User: The target is a glyoxalase-like domain-containing protein from Pseudomonadota.

Target sequence: MSTQPKAGAVLFAKDVARLAAFYAQVLAVAPKHAHAEKVVIEAEDFLLVIHAIPPAAAATLEISAPPVLRENVPVKLFLPVRSLAQARLSTQQLGGGMKPADAEWSGPDFRACDGFDPEGNVVQFREVAREPALAS

Starting nanobody, numbered sequentially along the chain: QVQLQESGGGLVQPGGSLRLSCAASGSTSSIISMGWYRQAPGKQRELVAAILSSGDTNYADSVKGRFTISRDNAKNTVYLQMNSLKPEDTAVYYCTAILAGVEGPYWGQGTQVTVSS

Backbone model:
């Protein structure tokens, strides 16, 4: 158990419950501290807080289905998943999505693919790269 | 663990309607989403519609305005009302369920829908 605060991020959400359910499921991490205005998703080495945007801002924000992607922002989160294939199914069914499988790419010790949550935030999902089992 | 049983598939004329049902049994209290995927011969599996436990719905563009997903929580059953069916809707339709904290969706065995004159 670490005694230091984890690195983390805050995602500001119009619909806290929806975004929290999305990330809790896709990251396979049970939420902590589920409040109307804030949900904490604490992974082993990362902390994600889903926090309500101020009510005045929320009143003027419209989010479509599917959402318009927020691609012109200067920050992109990298989030670990157990399987890109499973994440692709889960994100799609929960109102987000991922790029097609042929857009997956490999880093030194992971495979990655960009996706988005139900409010259009763009994130990168990363799966631990495994040495492939022998074909057959 | 849940088991999913689809029903309601069959042969229908273009322009016709079908209603698919999917009953969930087992550990159903942790289901957070139910939905339908379809796979036509030689094509990849694609999402058709999903409904979250909150009631929020999500549809593929190709079916918007023609298909409606709904849920009966008392029966743990999800329905897909398919109207204005087209030959390109011909596929095996699979029910899915996502359970909180469980990796991957659970899948039914599928039900064939054939749209042909």
């Amino acid at each position: 158990m670490s005694t230091q605060p984890k690195a983390g991020a805050v995602l500001f959400a119009k619909d806290v419950a929806r975004l929290a359910a999305f990330y809790a499921q896709v990251l396979a991490v049970a939420p902590k501290h589920a409040h109307a205005e804030k949900v904490v998703i604490e992974a082993e080495d990362f902390l994600l807080v889903i926090h309500a945007i101020p009510p005045a801002a929320a009143a003027t924000l419209e989010i479509s289905a599917p959402p318009v992607l927020r691609e012109n922002v200067p920050v992109k989160l990298f989030l670990p998943v157990r399987s890109l294939a499973q994440a692709r199914l889960s994100t799609q069914q929960l109102g987000g999505g991922m790029k097609p499988a042929d857009a997956e790419w490999s880093g030194p010790d992971f495979r990655a693919c960009d996706g988005f949550d139900p409010e259009g935030n763009v994130v990168q999902f990363r799966e631990v790269a495994r040495e492939p089992a022998l074909a057959s | 663990q849940v088991q999913l049983q689809e029903s309601g598939g069959g042969l229908v004329q273009p322009g016709g309607s079908l209603r698919l049902s999917c009953a969930a049994s087992g550990s159903t209290s942790s289901i957070i989403s139910m939905g339908w995927y379809r796979q036509a011969p030689g094509k990849q599996r694609e999402l058709v519609a999903a409904i979250l436990s909150s009631g929020d719905t999500n549809y593929a563009d190709s079916v918007k305005g023609r298909f409606t997903i709904s849920r009966d929580n008392a029966k743990n059953t999800v329905y897909l009302q398919m109207n204005s069916l087209k030959p390109e809707d011909t596929a095996v339709y699979y029910c899915t369920a996502i359970l909180a904290g469980v990796e991957g969706p659970y899948w039914g065995q599928g039900t064939q829908v054939t749209v042909s004159s």

Expert: Every structure and outcome here is a computed prediction of the interface, and none is a laboratory measurement.

User: If Ala50 to Leu goes into the binder, is the complex more or less stable?

Expert: Far less stable, by prediction. Ala50, in CDR2, rests against the target's Gln93, and with leucine no reliable binding arrangement emerges. There is probably too little room for the larger side chain, so alanine stays.

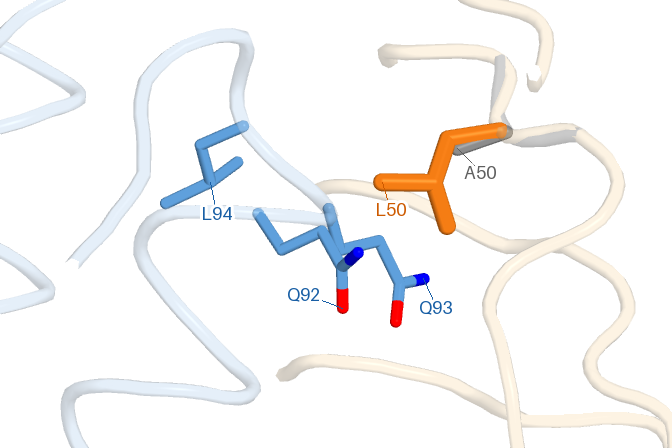
Ala50 to Leu, overlaid on the earlier design's pose near Gln92, Gln93 and Leu94, with the old side chain gray, the new one orange and target residues blue. The close-ups each come from a single predicted structure, whose polar contacts are dashed; the text goes by what most predictions agree on, which may be fewer bonds.

User: Does Thr96 to Ser leave binding intact?

Expert: Yes, and it is predicted to improve it. Both side chains at this CDR3 position hydrogen-bond to the target's Gln93, but with serine, the binder's Tyr37 bonds to that glutamine too. Removing the methyl group may let these polar partners fit together better. Ser96 enters the working design.

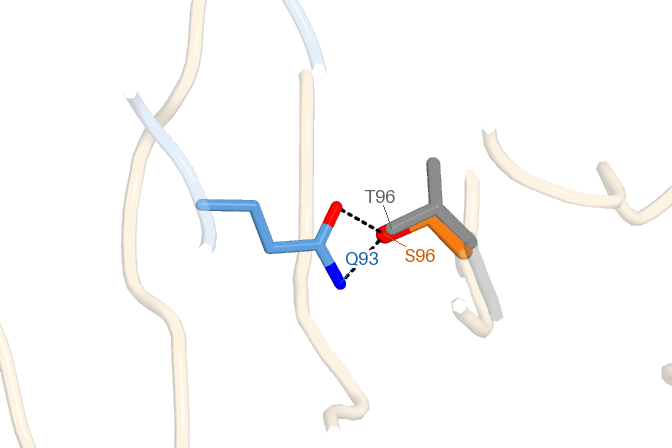
Thr96 to Ser beside the target's Gln93.

User: Briefly: Leu99 to Phe and binding?

Expert: Impairs it, in the prediction. Either residue bonds to the target's Gln25 through its backbone, so the ring adds no contact. Further along CDR3, Glu103 and Pro105 lose their packing on the target's Arg82 and Leu89, suggesting that the loop shifts. Leucine is kept.

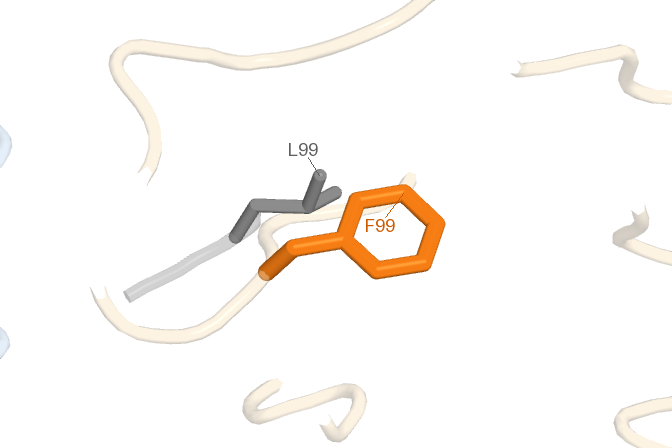
Leu99 to Phe, with the old binder overlaid on the new pose and no target residue near enough to draw.

User: With Leu52 to Ile, is the complex more or less stable?

Expert: More stable, as modelled. Leucine at this CDR2 position touches the target's Leu94, while isoleucine also reaches its Arg18, against which the binder's Asp56 now packs. The different branching seems to fit better between these two helical residues. The working design takes Ile52.

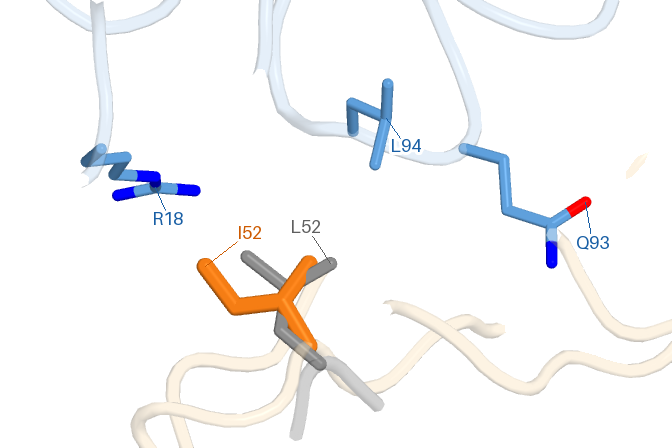
Leu52 to Ile among the target's Arg18, Gln93 and Leu94.

User: Does binding survive Ser33 to Val?

Expert: No, it is predicted to suffer badly. Ser33, in CDR1, hydrogen-bonds to both the side chain and backbone of the target's Gln93. The valine variant has no dependable pose, plausibly because it adds bulk and lacks the hydroxyl. Serine remains.

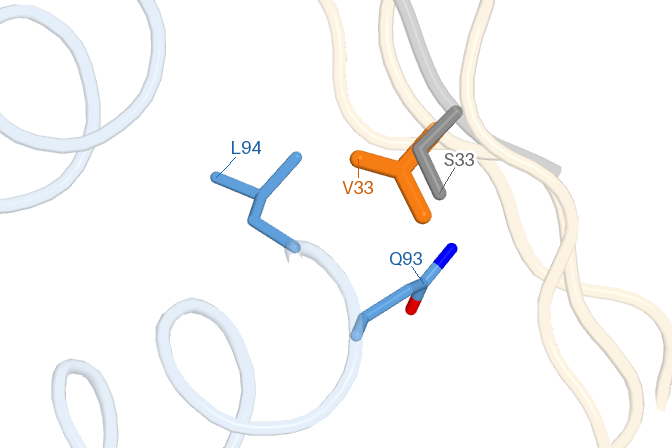
Ser33 to Val, overlaid on the earlier design's pose near Gln93 and Leu94.

User: Briefly: Asp56 to Leu?

Expert: Predicted binding weakens. Asp56, in CDR2, forms a salt bridge with the target's Arg18. Leucine still lies against the arginine but cannot pair with its charge, which likely explains the cost. The binder's Ile52 also loses touch with the target's Leu94. Aspartate stays.

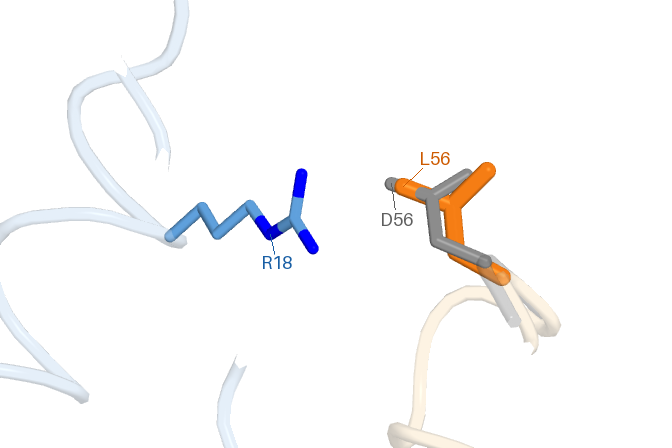
Asp56 to Leu next to the target's Arg18.

User: Would Ile98 to Leu make the complex more or less stable?

Expert: More stable, according to the prediction. Both isomers reach from CDR3 to the target's Gln25, Ser90, Gln93 and Leu94. Nearby, the binder's Ile32 gains contact with the target's Ala21, and its Glu103 with Arg82 and Ser83, although backbone hydrogen bonds involving Ser33 and Leu99 of the binder disappear. Leucine's shape may seat the loop better, and it joins the working design.

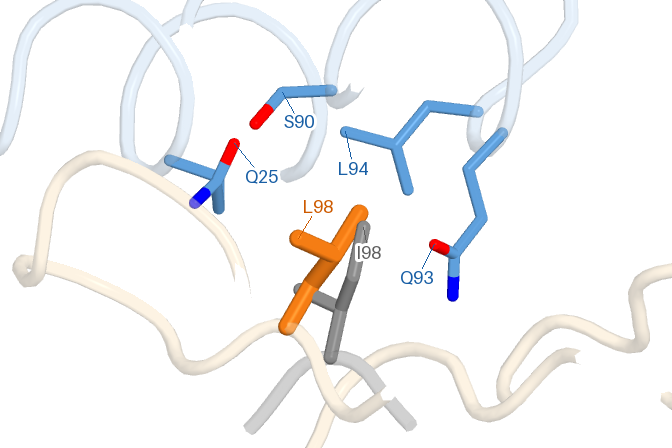
Ile98 to Leu amid the target's Gln25, Ser90, Gln93 and Leu94.

User: Does Glu103 to Tyr leave binding intact?

Expert: Yes, predicted binding is essentially untouched. Glu103 packs on the target's Arg82 and hydrogen-bonds to the backbone there and at Ser83. Tyrosine gives up those bonds but lies against both Arg82 and Gln86, perhaps an even trade. The working design keeps glutamate.

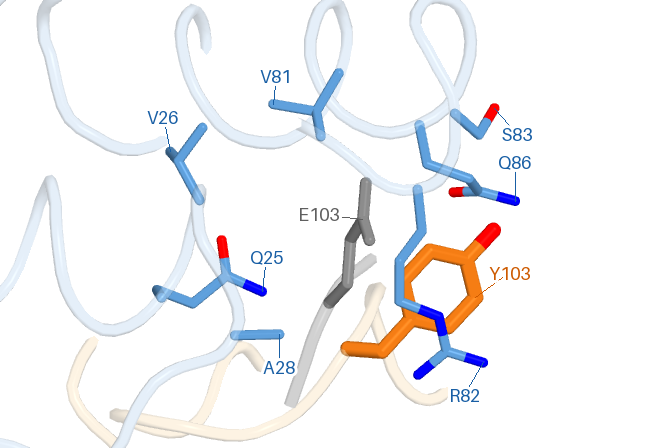
Glu103 to Tyr, with target residues including Arg82, Ser83 and Gln86.

User: What does Gly104 to Leu do to binding?

Expert: Impairs it severely, in the model. This CDR3 glycine only grazes the target's Gln25, Gln86 and Ser90. Leucine packs on Gln86, but the binder's Leu98 and Ile32 lose contact with the target's Gln25 and Ala21, respectively. A side chain here may displace the loop, so glycine is retained.

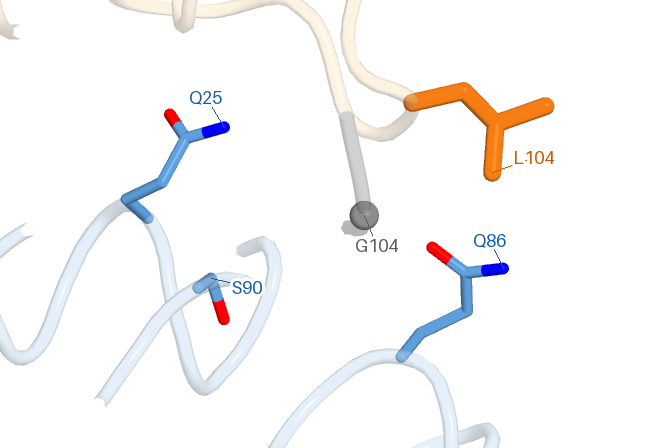
Gly104 to Leu near the target's Gln25, Gln86 and Ser90.

User: Is the complex more or less stable with Ser33 to Ala?

Expert: Much less stable, by prediction. Alanine loses serine's hydrogen bond to the target's Gln93 and hardly reaches the surface. The binder's Tyr37 and Asn58 also lose their bonds to the target's Gln93 and Gln92. Since both a smaller and a larger nonpolar residue fare poorly, the hydroxyl appears to matter. Ser33 stays.

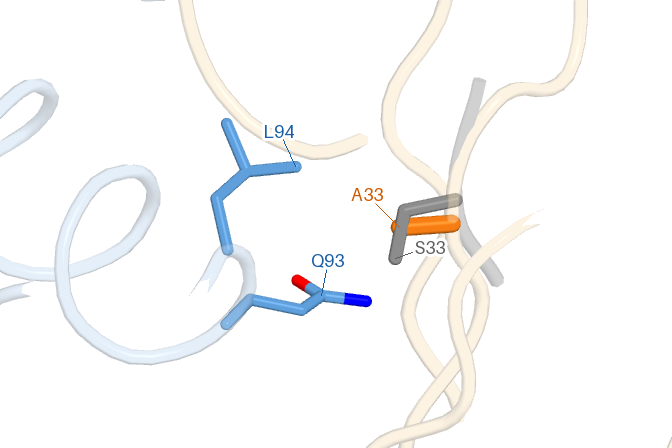
Ser33 to Ala beside the target's Gln93 and Leu94.

User: Does binding hold up under Ala100 to Leu?

Expert: Yes, and the prediction improves. Ala100, in CDR3, makes no consistent contact, whereas leucine reaches the target's Ala21 and Pro31. Covering this nonpolar patch probably outweighs a lost hydrogen bond between the binder's Glu103 and the target's Ser83. Leu100 is carried into the working design.

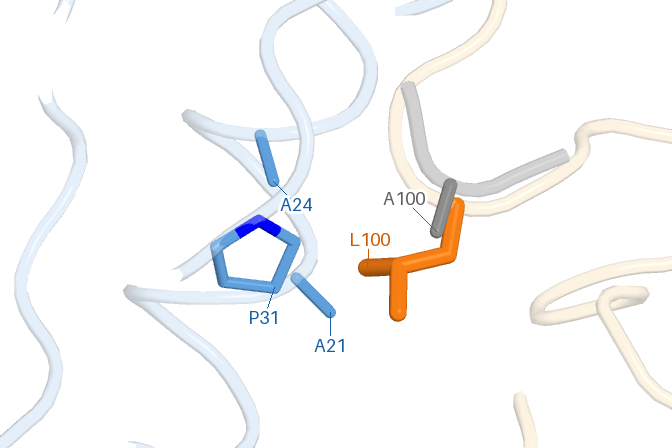
Ala100 to Leu near the target's Ala21, Ala24 and Pro31.

User: Briefly: Ala50 to Leu, now in this working design?

Expert: Predicted binding is greatly impaired. Alanine still sits against the target's Gln93, and leucine again yields no credible pose. The intervening mutations do not seem to have opened any space, so Ala50 remains.

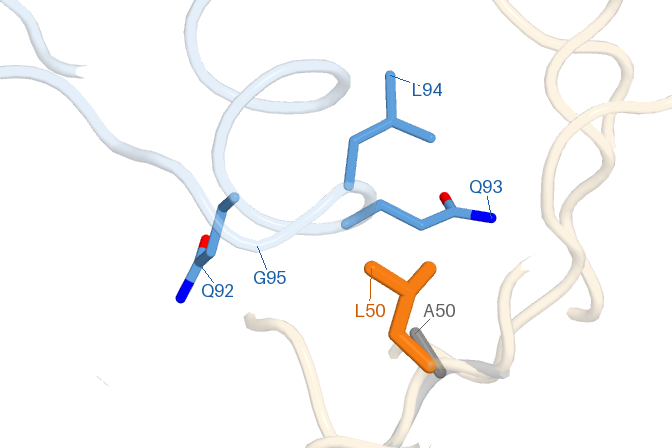
Ala50 to Leu, overlaid on the earlier design's pose near Gln92, Gln93, Leu94 and Gly95.

User: If Leu98 to Ile goes in, is the complex more or less stable?

Expert: Far less stable, as computed. This reversal keeps the same target neighbours, while the binder's Ile32 loses its packing on the target's Gln25. The contacts alone do not explain so large a drop, but both directions of the swap favor leucine, which stays.

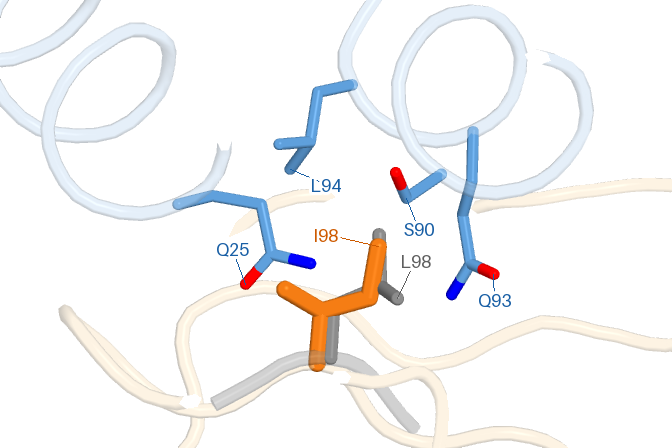
Leu98 to Ile amid the target's Gln25, Ser90, Gln93 and Leu94.

User: Does Leu99 to Pro leave binding intact?

Expert: No, it sharply impairs predicted binding. Either residue merely brushes the target's Gln25, but with proline the binder's Val102 loses its backbone bond to that glutamine. Glu103 and Pro105 of the binder also lose their packing, as with phenylalanine. Position 99 seems to help shape CDR3, and it remains leucine.

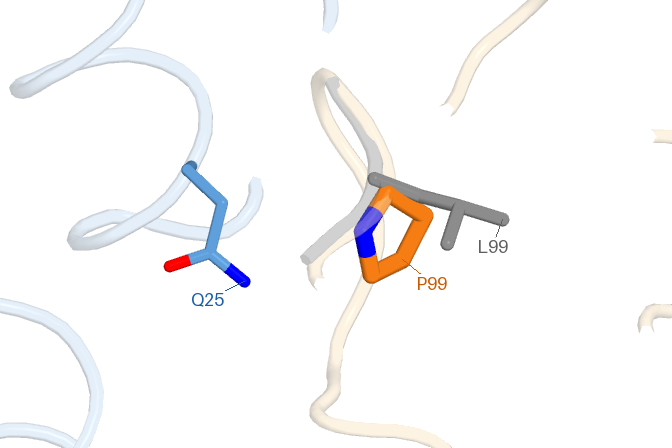
Leu99 to Pro beside the target's Gln25.

User: Briefly: Gly35 to Asn and binding?

Expert: Impairs it heavily, by prediction. Gly35, in CDR1, is in faint contact with the target's Gln93, and asparagine leaves the complex without a trustworthy pose. The absence of a side chain may be what gives Gln93 room. Glycine is kept.

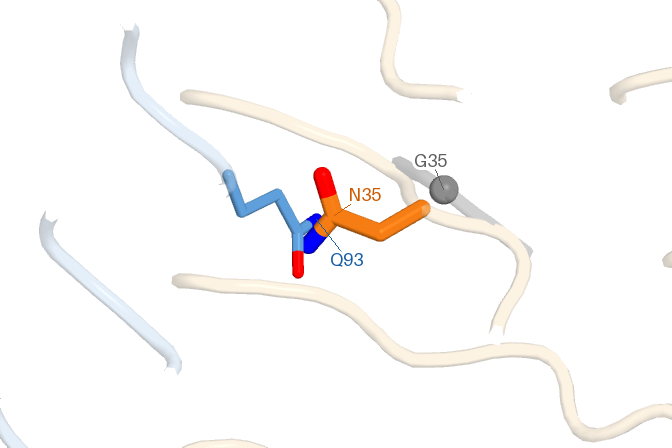
Gly35 to Asn, overlaid on the earlier design's pose near Gln93.

User: Would Gly104 to Tyr make the complex more or less stable?

Expert: Much less stable, in the model. Where glycine scarcely meets the target, tyrosine packs on its Arg82 and Gln86 and hydrogen-bonds to Arg82. However, the binder's Pro105 comes away from the target's Leu89. As with leucine, new contacts apparently cannot make up for disturbing the loop, and Gly104 stays.

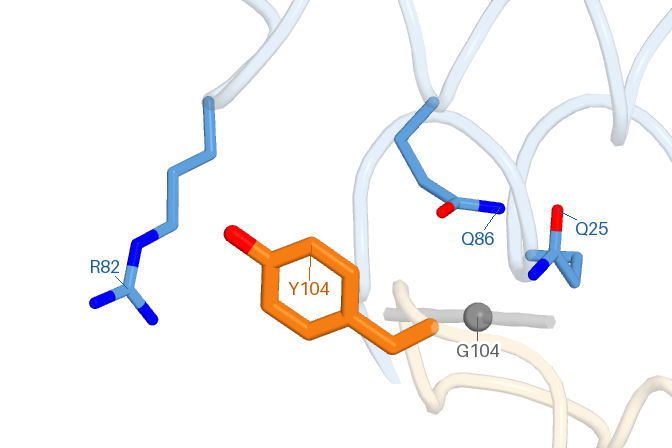
Gly104 to Tyr near the target's Gln25, Arg82 and Gln86.

User: Does binding survive Gly35 to Gln?

Expert: No, the predicted loss is large. Like asparagine, glutamine gives no convincing pose. Either amide could in principle hydrogen-bond with the target's Gln93, so lack of space is the likelier problem. The working design keeps Gly35.

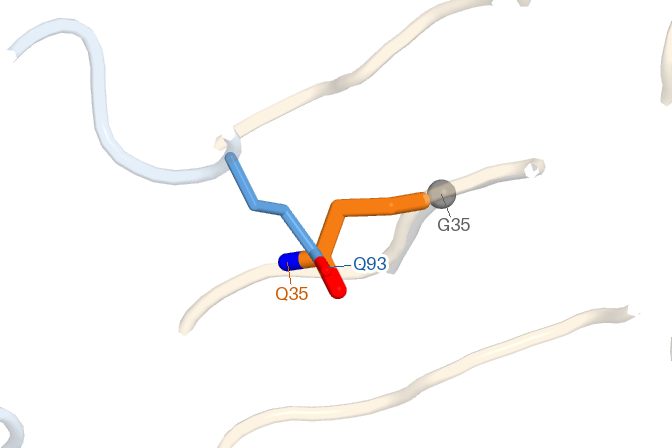
Gly35 to Gln, overlaid on the earlier design's pose near Gln93.

User: Briefly: Glu103 to Thr?

Expert: No appreciable effect on predicted binding. In this working design, Glu103 forms a salt bridge with the target's Arg82, while threonine only packs against it. Together with the tyrosine variant, this suggests the charge is dispensable. Glutamate stays.

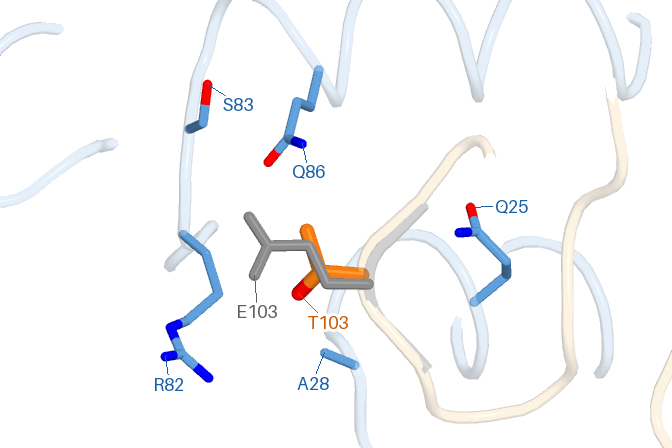
Glu103 to Thr, with target residues including Arg82, Ser83 and Gln86.

User: Which design is best overall?

Expert: The working design carrying Thr96 to Ser, Leu52 to Ile, Ile98 to Leu and Ala100 to Leu. It is predicted to bind far better than the start, with a confidently modelled interface.

Its sequence: QVQLQESGGGLVQPGGSLRLSCAASGSTSSIISMGWYRQAPGKQRELVAAIISSGDTNYADSVKGRFTISRDNAKNTVYLQMNSLKPEDTAVYYCSALLLGVEGPYWGQGTQVTVSS

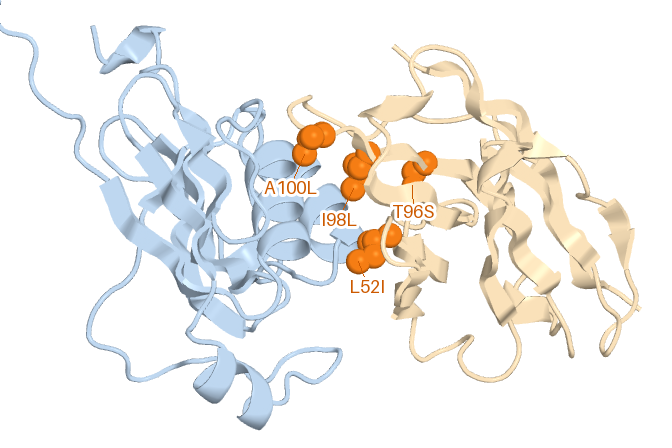
The whole final complex, with the target pale blue, the binder pale orange and side chains that differ from the start as orange spheres.

User: What does this target want from a binder?

Expert: The predictions favor a close, polar fit around the target's Gln93. The binder hydrogen-bonds to it through Ser33, Ser96 and Tyr37, while Gly35 and Ala50 appear to leave it room.

Around that center, they favor nonpolar side chains of the right shape: Ile52 against the target's Arg18 and Leu94, Leu98 between its Gln25 and Leu94, and Leu100 on its Ala21 and Pro31. The binder's Tyr37, Pro105 and Trp107 also pack on the target's Leu89, though no variant tests them. An acidic residue at binder position 56 suits the target's Arg18, whereas position 103, facing Arg82, accepts glutamate, tyrosine or threonine about equally.

In the binder, the predictions argue against enlarging Gly35, Ala50 or Gly104, removing the hydroxyl of Ser33, returning position 98 to isoleucine, or putting phenylalanine or proline at 99. Added bulk is favored where it reaches an uncovered nonpolar patch, and disfavored where it seems to crowd Gln93 or displace CDR3.